Changes to a minibinder against a ChsH2 C-terminal OB-fold domain-containing protein

The target is a ChsH2 C-terminal OB-fold domain-containing protein from Pseudomonadota, possibly just one domain of it.

Target sequence: MENAKKSPLGVYNEHLQRGELAYQFSPEAGQPVFYPRVICPYTGSENLEWRISKGLGTVHATTVVHPAQGEPYNVCLVDLDEGFRLMSRVEDMDPMAVKIGQRVRFRAHHPGGDEAPIPVFTALEG

Starting minibinder, 79 residues: SNPEEEASREKVAEYAEILMDLIALAKMSPRWARMLLKPYIAFVKSILKKDTNMSPRARKRMKRLLKIAKKILKILKNQ

Predicted structure:
Amino acid sequence: MENAKKSPLGVYNEHLQRGELAYQFSPEAGQPVFYPRVICPYTGSENLEWRISKGLGTVHATTVVHPAQGEPYNVCLVDLDEGFRLMSRVEDMDPMAVKIGQRVRFRAHHPGGDEAPIPVFTALEG
Amino acid sequence: SNPEEEASREKVAEYAEILMDLIALAKMSPRWARMLLKPYIAFVKSILKKDTNMSPRARKRMKRLLKIAKKILKILKNQ
Repeated sequence: MENAKKSPLGVYNEHLQRGELAYQFSPEAGQPVFYPRVICPYTGSENLEWRISKGLGTVHATTVVHPAQGEPYNVCLVDLDEGFRLMSRVEDMDPMAVKIGQRVRFRAHHPGGDEAPIPVFTALEG
Repeated sequence: SNPEEEASREKVAEYAEILMDLIALAKMSPRWARMLLKPYIAFVKSILKKDTNMSPRARKRMKRLLKIAKKILKILKNQ
């Protein structure tokens, strides 16, 4: 049978279109792998499994960028509860108020048109 | 060891690891790597400007990461 697999980025983007934060897991290394790829960085093998994050995480690092044009915005590193980290932003709150330790929830942000969605986060509130 | 020096080394190691992940992503998806390199550069610049407790060695290494990230972004923009 022909291998009909999509590229790792394609699989990731399909999940984002459905509002899901997909990541890869290396069973041989016992570790998540993030930013989609073909080759496991720990083992050199192609043995990577797709998993869906519950979308809950914690702000590991945060800063506010003050562009020459436009409003200030937050940039953060988020540790997902599954043990992988990604660079994103916290939305729907004052960018100056985002703190290390802030609990957050994933949201797929759809820019509109034919642009691919991106992962963002919001404060985890009751 | 000095807690501030230890924290400085850990911060550099953290951002070096992120940059290595973005380099790996660039081999697979240059467009996505470009999208993430811009916020990465902004984040490192902000750390360099605002983190007054960073050791001189760690600051030098962070500046090196910034230089590499800018070079990669320039290369990817020319594709």

The target's site combines a strand surface (H60 to V65, V75 to L77, R85 and M87) with a loop running from F34 to R37. It extends to helical residues P8, L9 and Y12, and to E115 in another loop. The binder meets it with helices 1 and 2.

All structures and effects on binding here are a prediction model's plausible guesses, not measurements. Each trial changes the best binder so far, called the reference, and is compared with it.

1. P39N is expected to enhance affinity greatly and becomes the reference. In helix 2, proline rests against target V75, while asparagine also reaches M87. Binder W32 gains target F34 and Y35, and binder F43 gains C76. Proline lacks the backbone NH that normally bonds within a helix, so removing it may let helix 2 settle more closely.

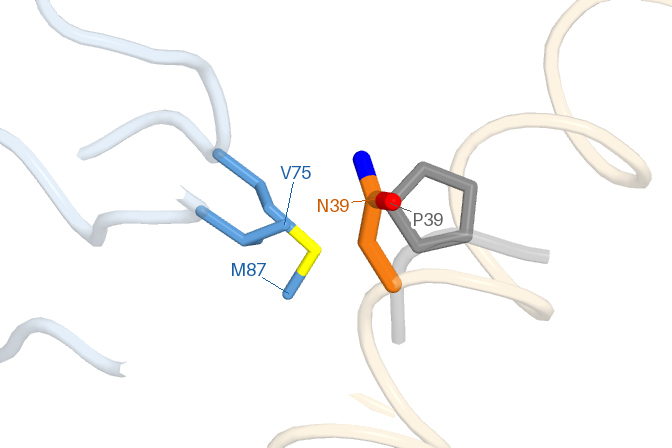
P39N beside target V75 and M87, with the old side chain gray, the new one orange and target residues blue. Dashes in these pictures mark polar contacts in a single prediction; the text goes by what most predictions agree on, which may be fewer bonds.

2. D21Y ranks far lower. The helix 1 aspartate pairs with target R37, whereas tyrosine lies against target Y35. The binder shifts: its E14 loses target H60, its L22 loses Y35, and its I18 moves from L77 to M87. The salt bridge probably helps position helix 1.

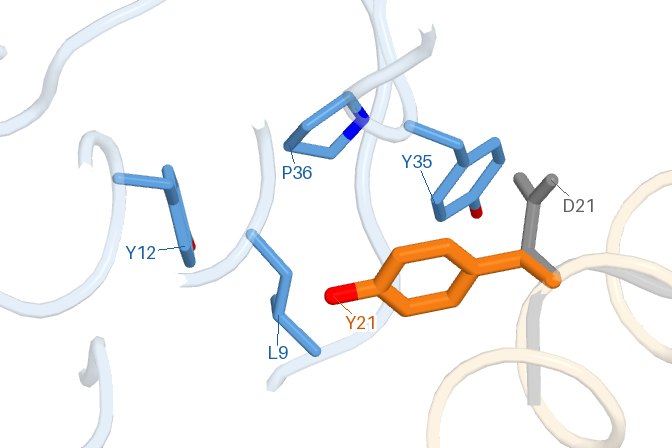
D21Y near target L9, Y12, Y35 and P36, with the old binder overlaid on the new pose.

3. With L36K, predicted binding is sharply reduced. This helix 2 leucine touches target Y35 and M87. Lysine keeps the former but trades packing against M87 for a hydrogen bond to its backbone, which probably cannot repay placing a charge among nonpolar groups.

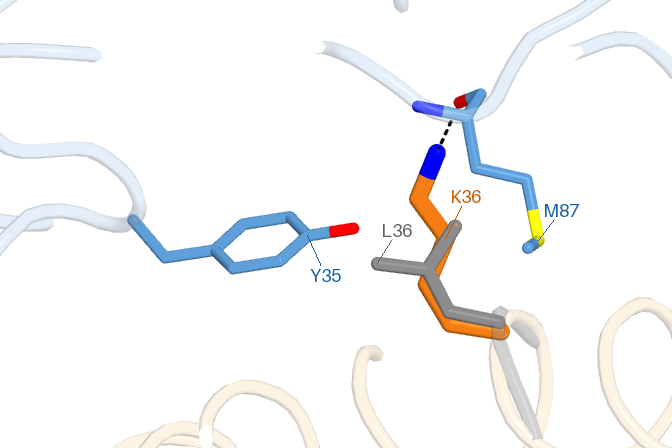
L36K beside target Y35 and M87.

4. Y40R is much less likely to bind, by the model. The helix 2 tyrosine only grazes target M87, yet the variant cannot be placed reliably. The contacts do not explain so large an effect.

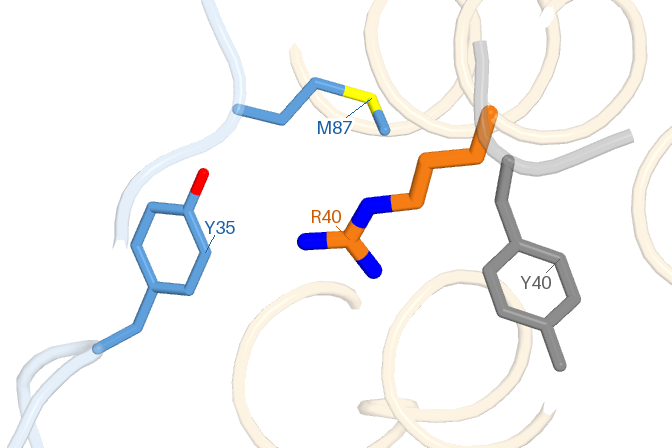
Y40R near target Y35 and M87.

5. L22Q/S46Y is a far poorer predicted binder. In the reference, L22 of helix 1 meets target Y35, and S46 of helix 2 hydrogen-bonds to target T63. The variant has no dependable placement. Added polarity at 22, bulk at 46, or both could be responsible.

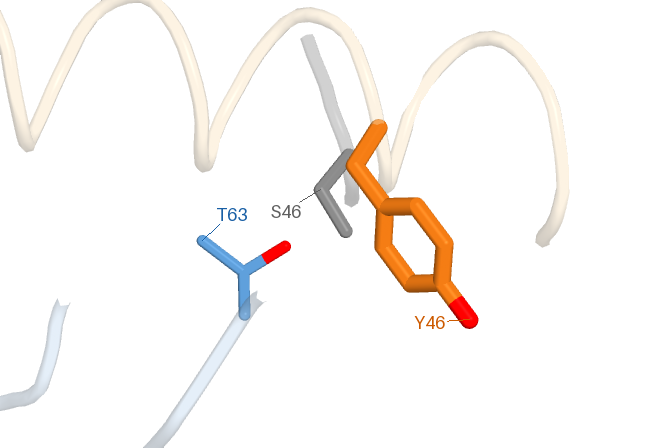
S46Y beside target T63, with the variant overlaid on the reference pose.

6. L36V/S46H ranks lower. The shorter valine keeps target M87 but loses Y35, while histidine retains the hydrogen bond to target T63 and adds packing there. Lost reach at 36 is a plausible cause, though the two changes are not separated.

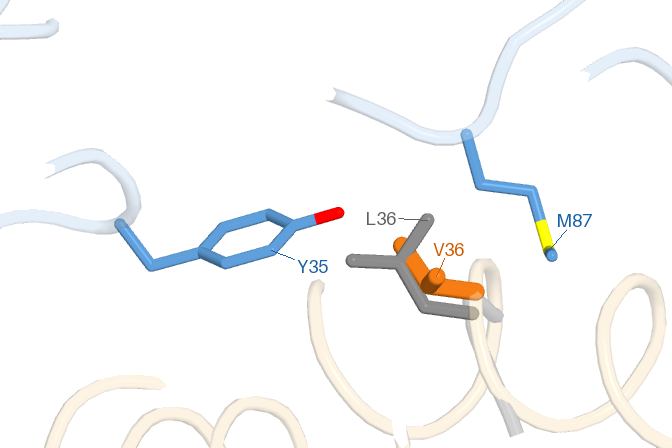
L36V beside target Y35 and M87.

7. D21E/F43K is expected to reduce affinity greatly. In the reference, D21 pairs with target R37, and F43 of helix 2 covers target A61 to T63 and V75 to L77. The variant's position is uncertain. Lysine seems ill suited to that uncharged patch, but the longer acid at 21 may also matter.

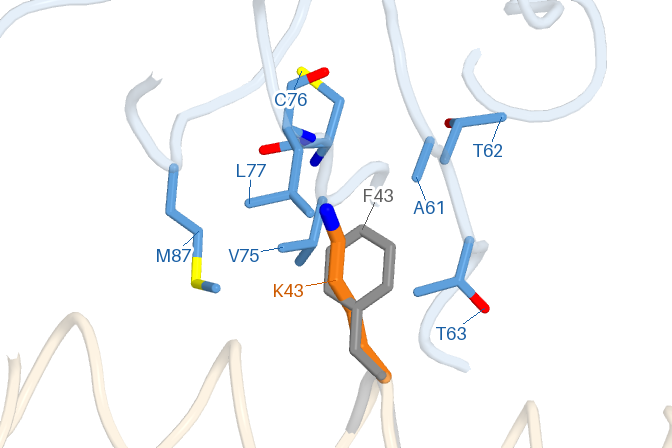
F43K near target A61 to T63, V75 to L77 and M87, overlaid on the reference pose.

8. L22F/S46N improves predicted binding, and both changes join P39N in the reference. Phenylalanine spans target Y35 and M87, where leucine reaches only Y35. Asparagine keeps the hydrogen bond to target T63, and its amide adds another to the V64 backbone. Binder F43 loses target L77. Either change, or both, may supply the gain.

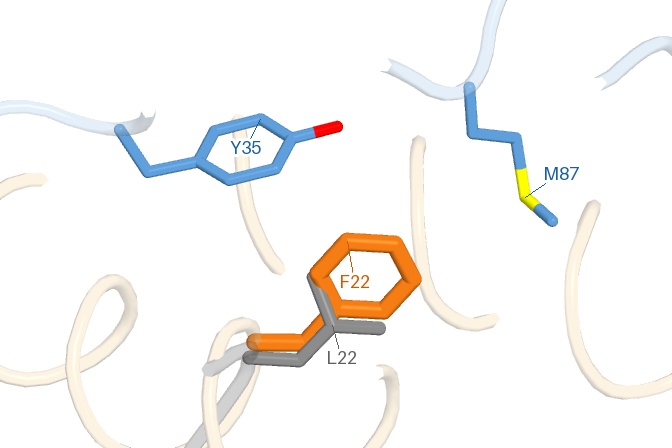
L22F beside target Y35 and M87.

9. F22M is a poorer predicted binder. Methionine holds target M87 but gives up Y35, which binder D21 now touches. This suggests value in a rigid ring that bridges the target's loop and strand surface.

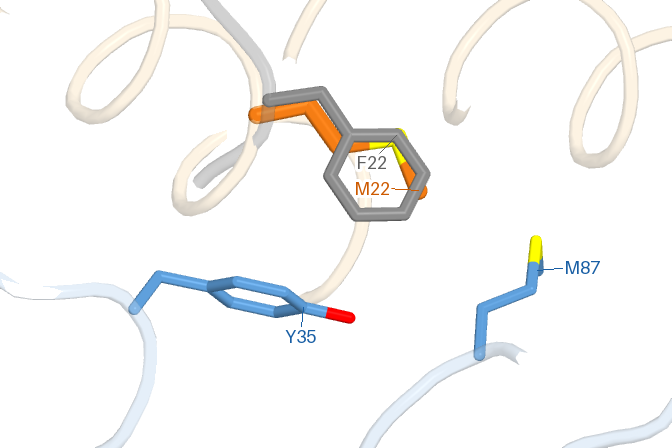
F22M beside target Y35 and M87.

10. I18L leaves predicted binding essentially unchanged, so the reference keeps isoleucine. Both isomers lie against target L77 from helix 1, and the position of the branch seems unimportant.

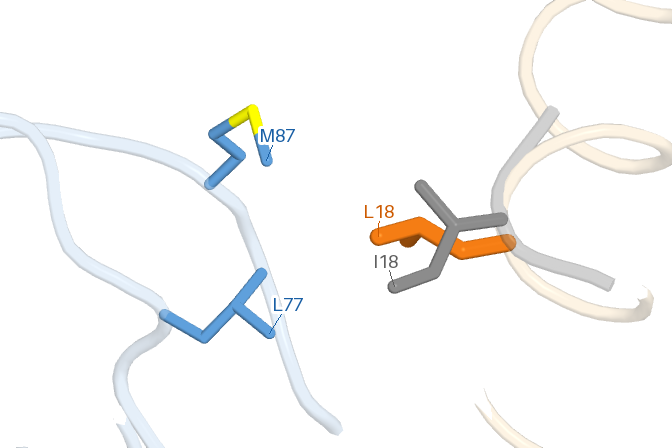
I18L near target L77 and M87.

11. R31Y is less likely to bind, by the model. The helix 2 arginine forms a salt bridge with target E115, which tyrosine merely brushes. Binder M28 also loses target P8. Removing a positive charge near the acid may account for the decline.

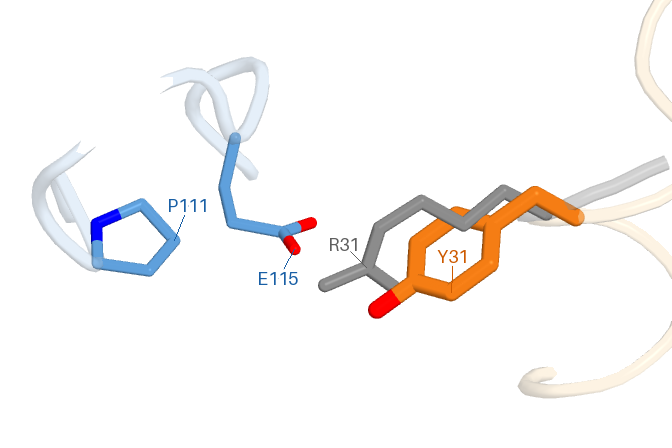
R31Y near target P111 and E115.

12. R31K ranks about level with the reference and is not adopted. Lysine, like tyrosine, makes little contact with target E115, but it stays positive. Charge may therefore matter more here than a close salt bridge.

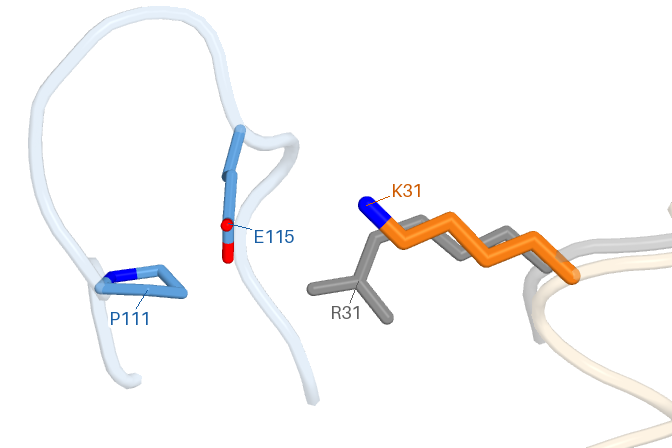
R31K near target P111 and E115.

13. With F43M, predicted binding is about the same, and phenylalanine stays. Methionine covers target A61 to T63, V75 and C76 as before, exchanging M87 for L77, while binder Y40 picks up target M87. A flexible hydrophobic chain can apparently stand in for the ring.

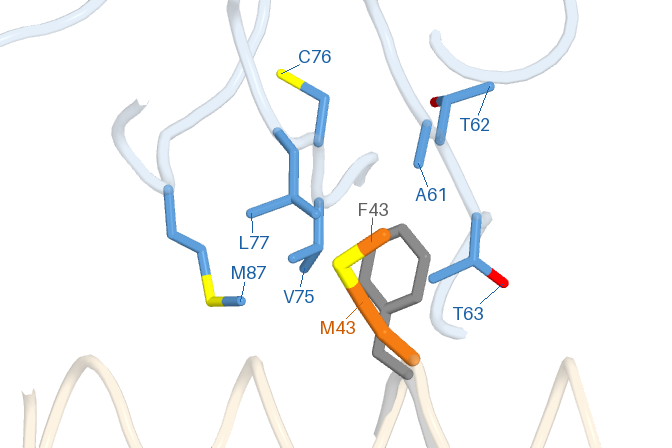
F43M against target A61 to T63, V75 to L77 and M87.

14. M28Q/M35Y is expected to have little effect on affinity and is not carried forward. In helix 1, residue 28 trades packing with target P8 and L9 for a hydrogen bond to the backbone of target P36. In helix 2, the new tyrosine makes fuller contact with target I118 than methionine does and hydrogen-bonds to target R89. Binder L25 loses target Y35, so gains and losses may cancel.

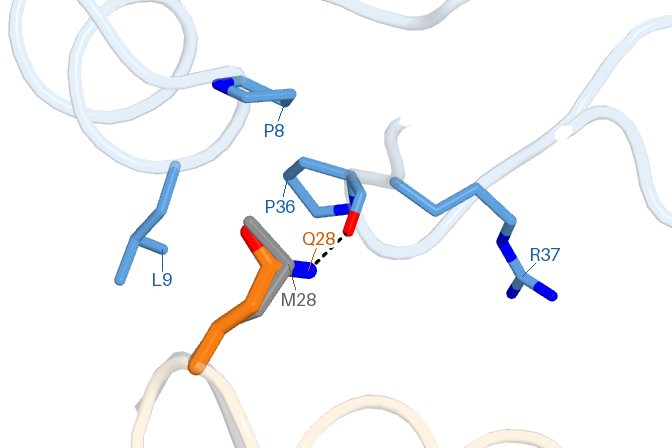
M28Q near target P8, L9, P36 and R37.

15. N39E is a comparable predicted binder, so asparagine remains. Glutamate keeps target V75 and M87 and adds a salt bridge to R89, perhaps offset by the cost of shedding water. The tie fits the idea that the earlier gain here comes from removing proline.

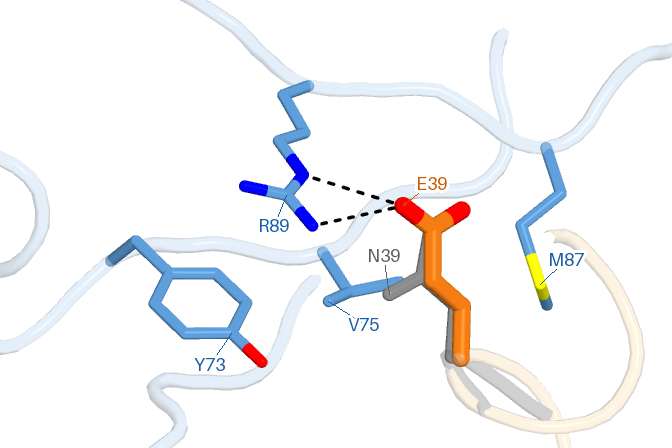
N39E near target Y73, V75, M87 and R89.

16. L25A greatly reduces predicted binding. The helix 1 leucine leans on target Y35, whereas alanine makes no lasting target contact. Binder L36 also loses target M87, suggesting that leucine's bulk supports neighbouring packing too.

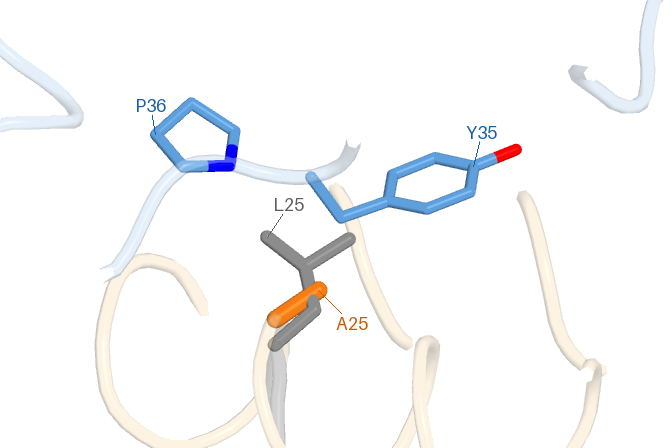
L25A near target Y35 and P36.

17. E14K ranks far lower. The helix 1 glutamate hydrogen-bonds to target H60 and forms a salt bridge with R85. Lysine still bonds to H60 and touches both residues, but it puts a positive charge beside the arginine, probably turning attraction into repulsion.

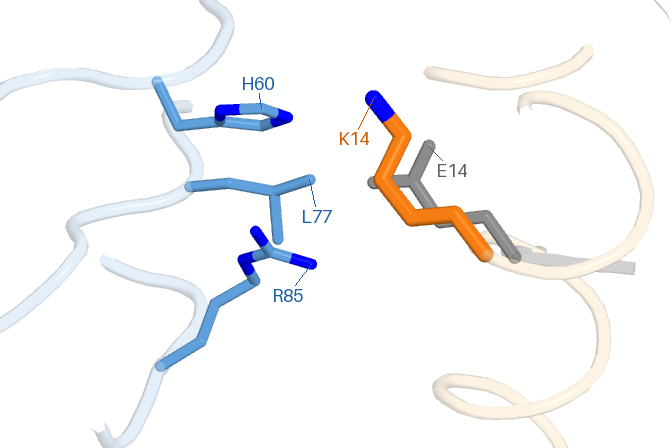
E14K near target H60, L77 and R85.

18. By the model, Y40E/F43Q is much less likely to bind. The reference's F43 covers the strand patch and its Y40 skims target M87, but the variant finds no convincing arrangement. Both rings give way to polar side chains, and neither change can be singled out.

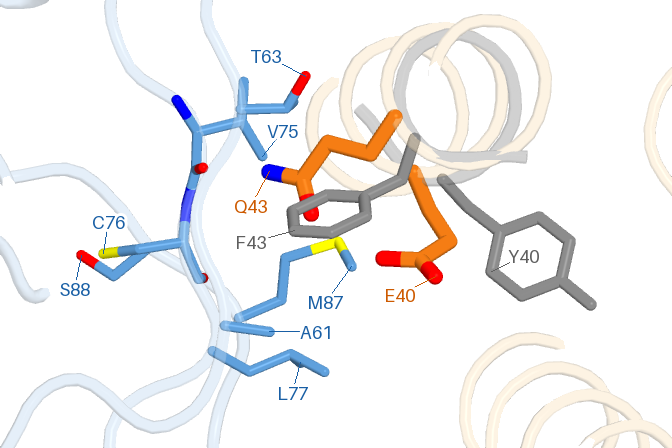
Y40E/F43Q near target A61, T63, V75 to L77 and M87, overlaid on the reference pose.

19. D21W/N39F is a far poorer predicted binder. Tryptophan abandons the salt bridge with target R37 for target Y35 and P36, while phenylalanine keeps target V75 and M87. The binder moves, and its L25 and W32 both lose target Y35. The resemblance to D21Y points toward position 21, without clearing N39F.

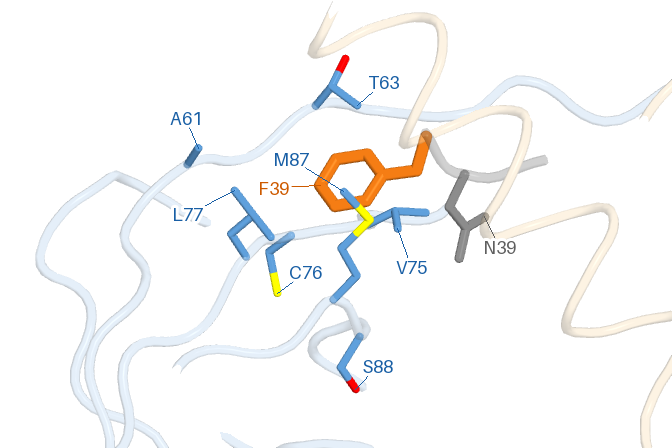
N39F near target A61, T63, V75 to L77 and M87.

The best design overall is the reference from trial 8, P39N/L22F/S46N. It ranks far higher than the start, and its interface is predicted with confidence.

Final sequence: SNPEEEASREKVAEYAEILMDFIALAKMSPRWARMLLKNYIAFVKNILKKDTNMSPRARKRMKRLLKIAKKILKILKNQ

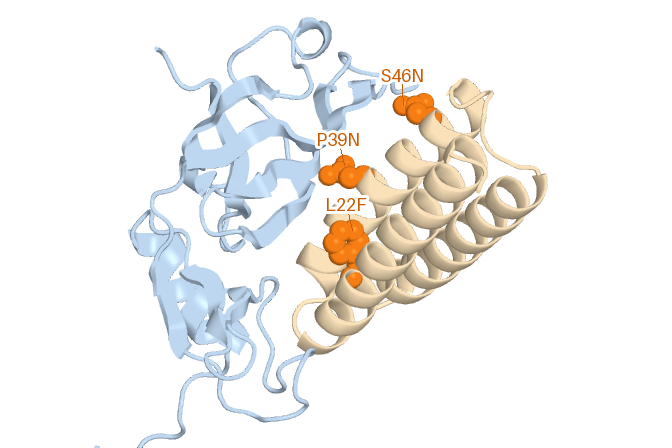
The final complex, with the target pale blue, the binder pale orange and the P39N/L22F/S46N side chains as orange spheres.

The predictions favor a hydrophobic centre around target Y35 and M87. On the binder, this means phenylalanine at 22 and leucine-sized side chains at 25 and 36. Binder W32, never varied, spans target L9, Y12 and F34 to P36. The target's strand surface suits phenylalanine or methionine at binder position 43, and isoleucine or leucine at 18.

Around that centre, the predictions favor matched charges: acids at binder positions 14 and 21 facing target R85 and R37, and a positive residue at 31 near target E115. Asparagine or glutamate suits position 39. Asparagine at 46 offers hydrogen bonds to target T63 and V64, though its separate benefit is untested, and binder Y40 is worth keeping despite its slight contact.

The changes to avoid, by the model, are proline at 39, positive charge at 14, 36 or 40, an aromatic ring at 21 or 31, and shortening residue 25. Polar residues at 43 also look risky, although they appear only alongside other changes.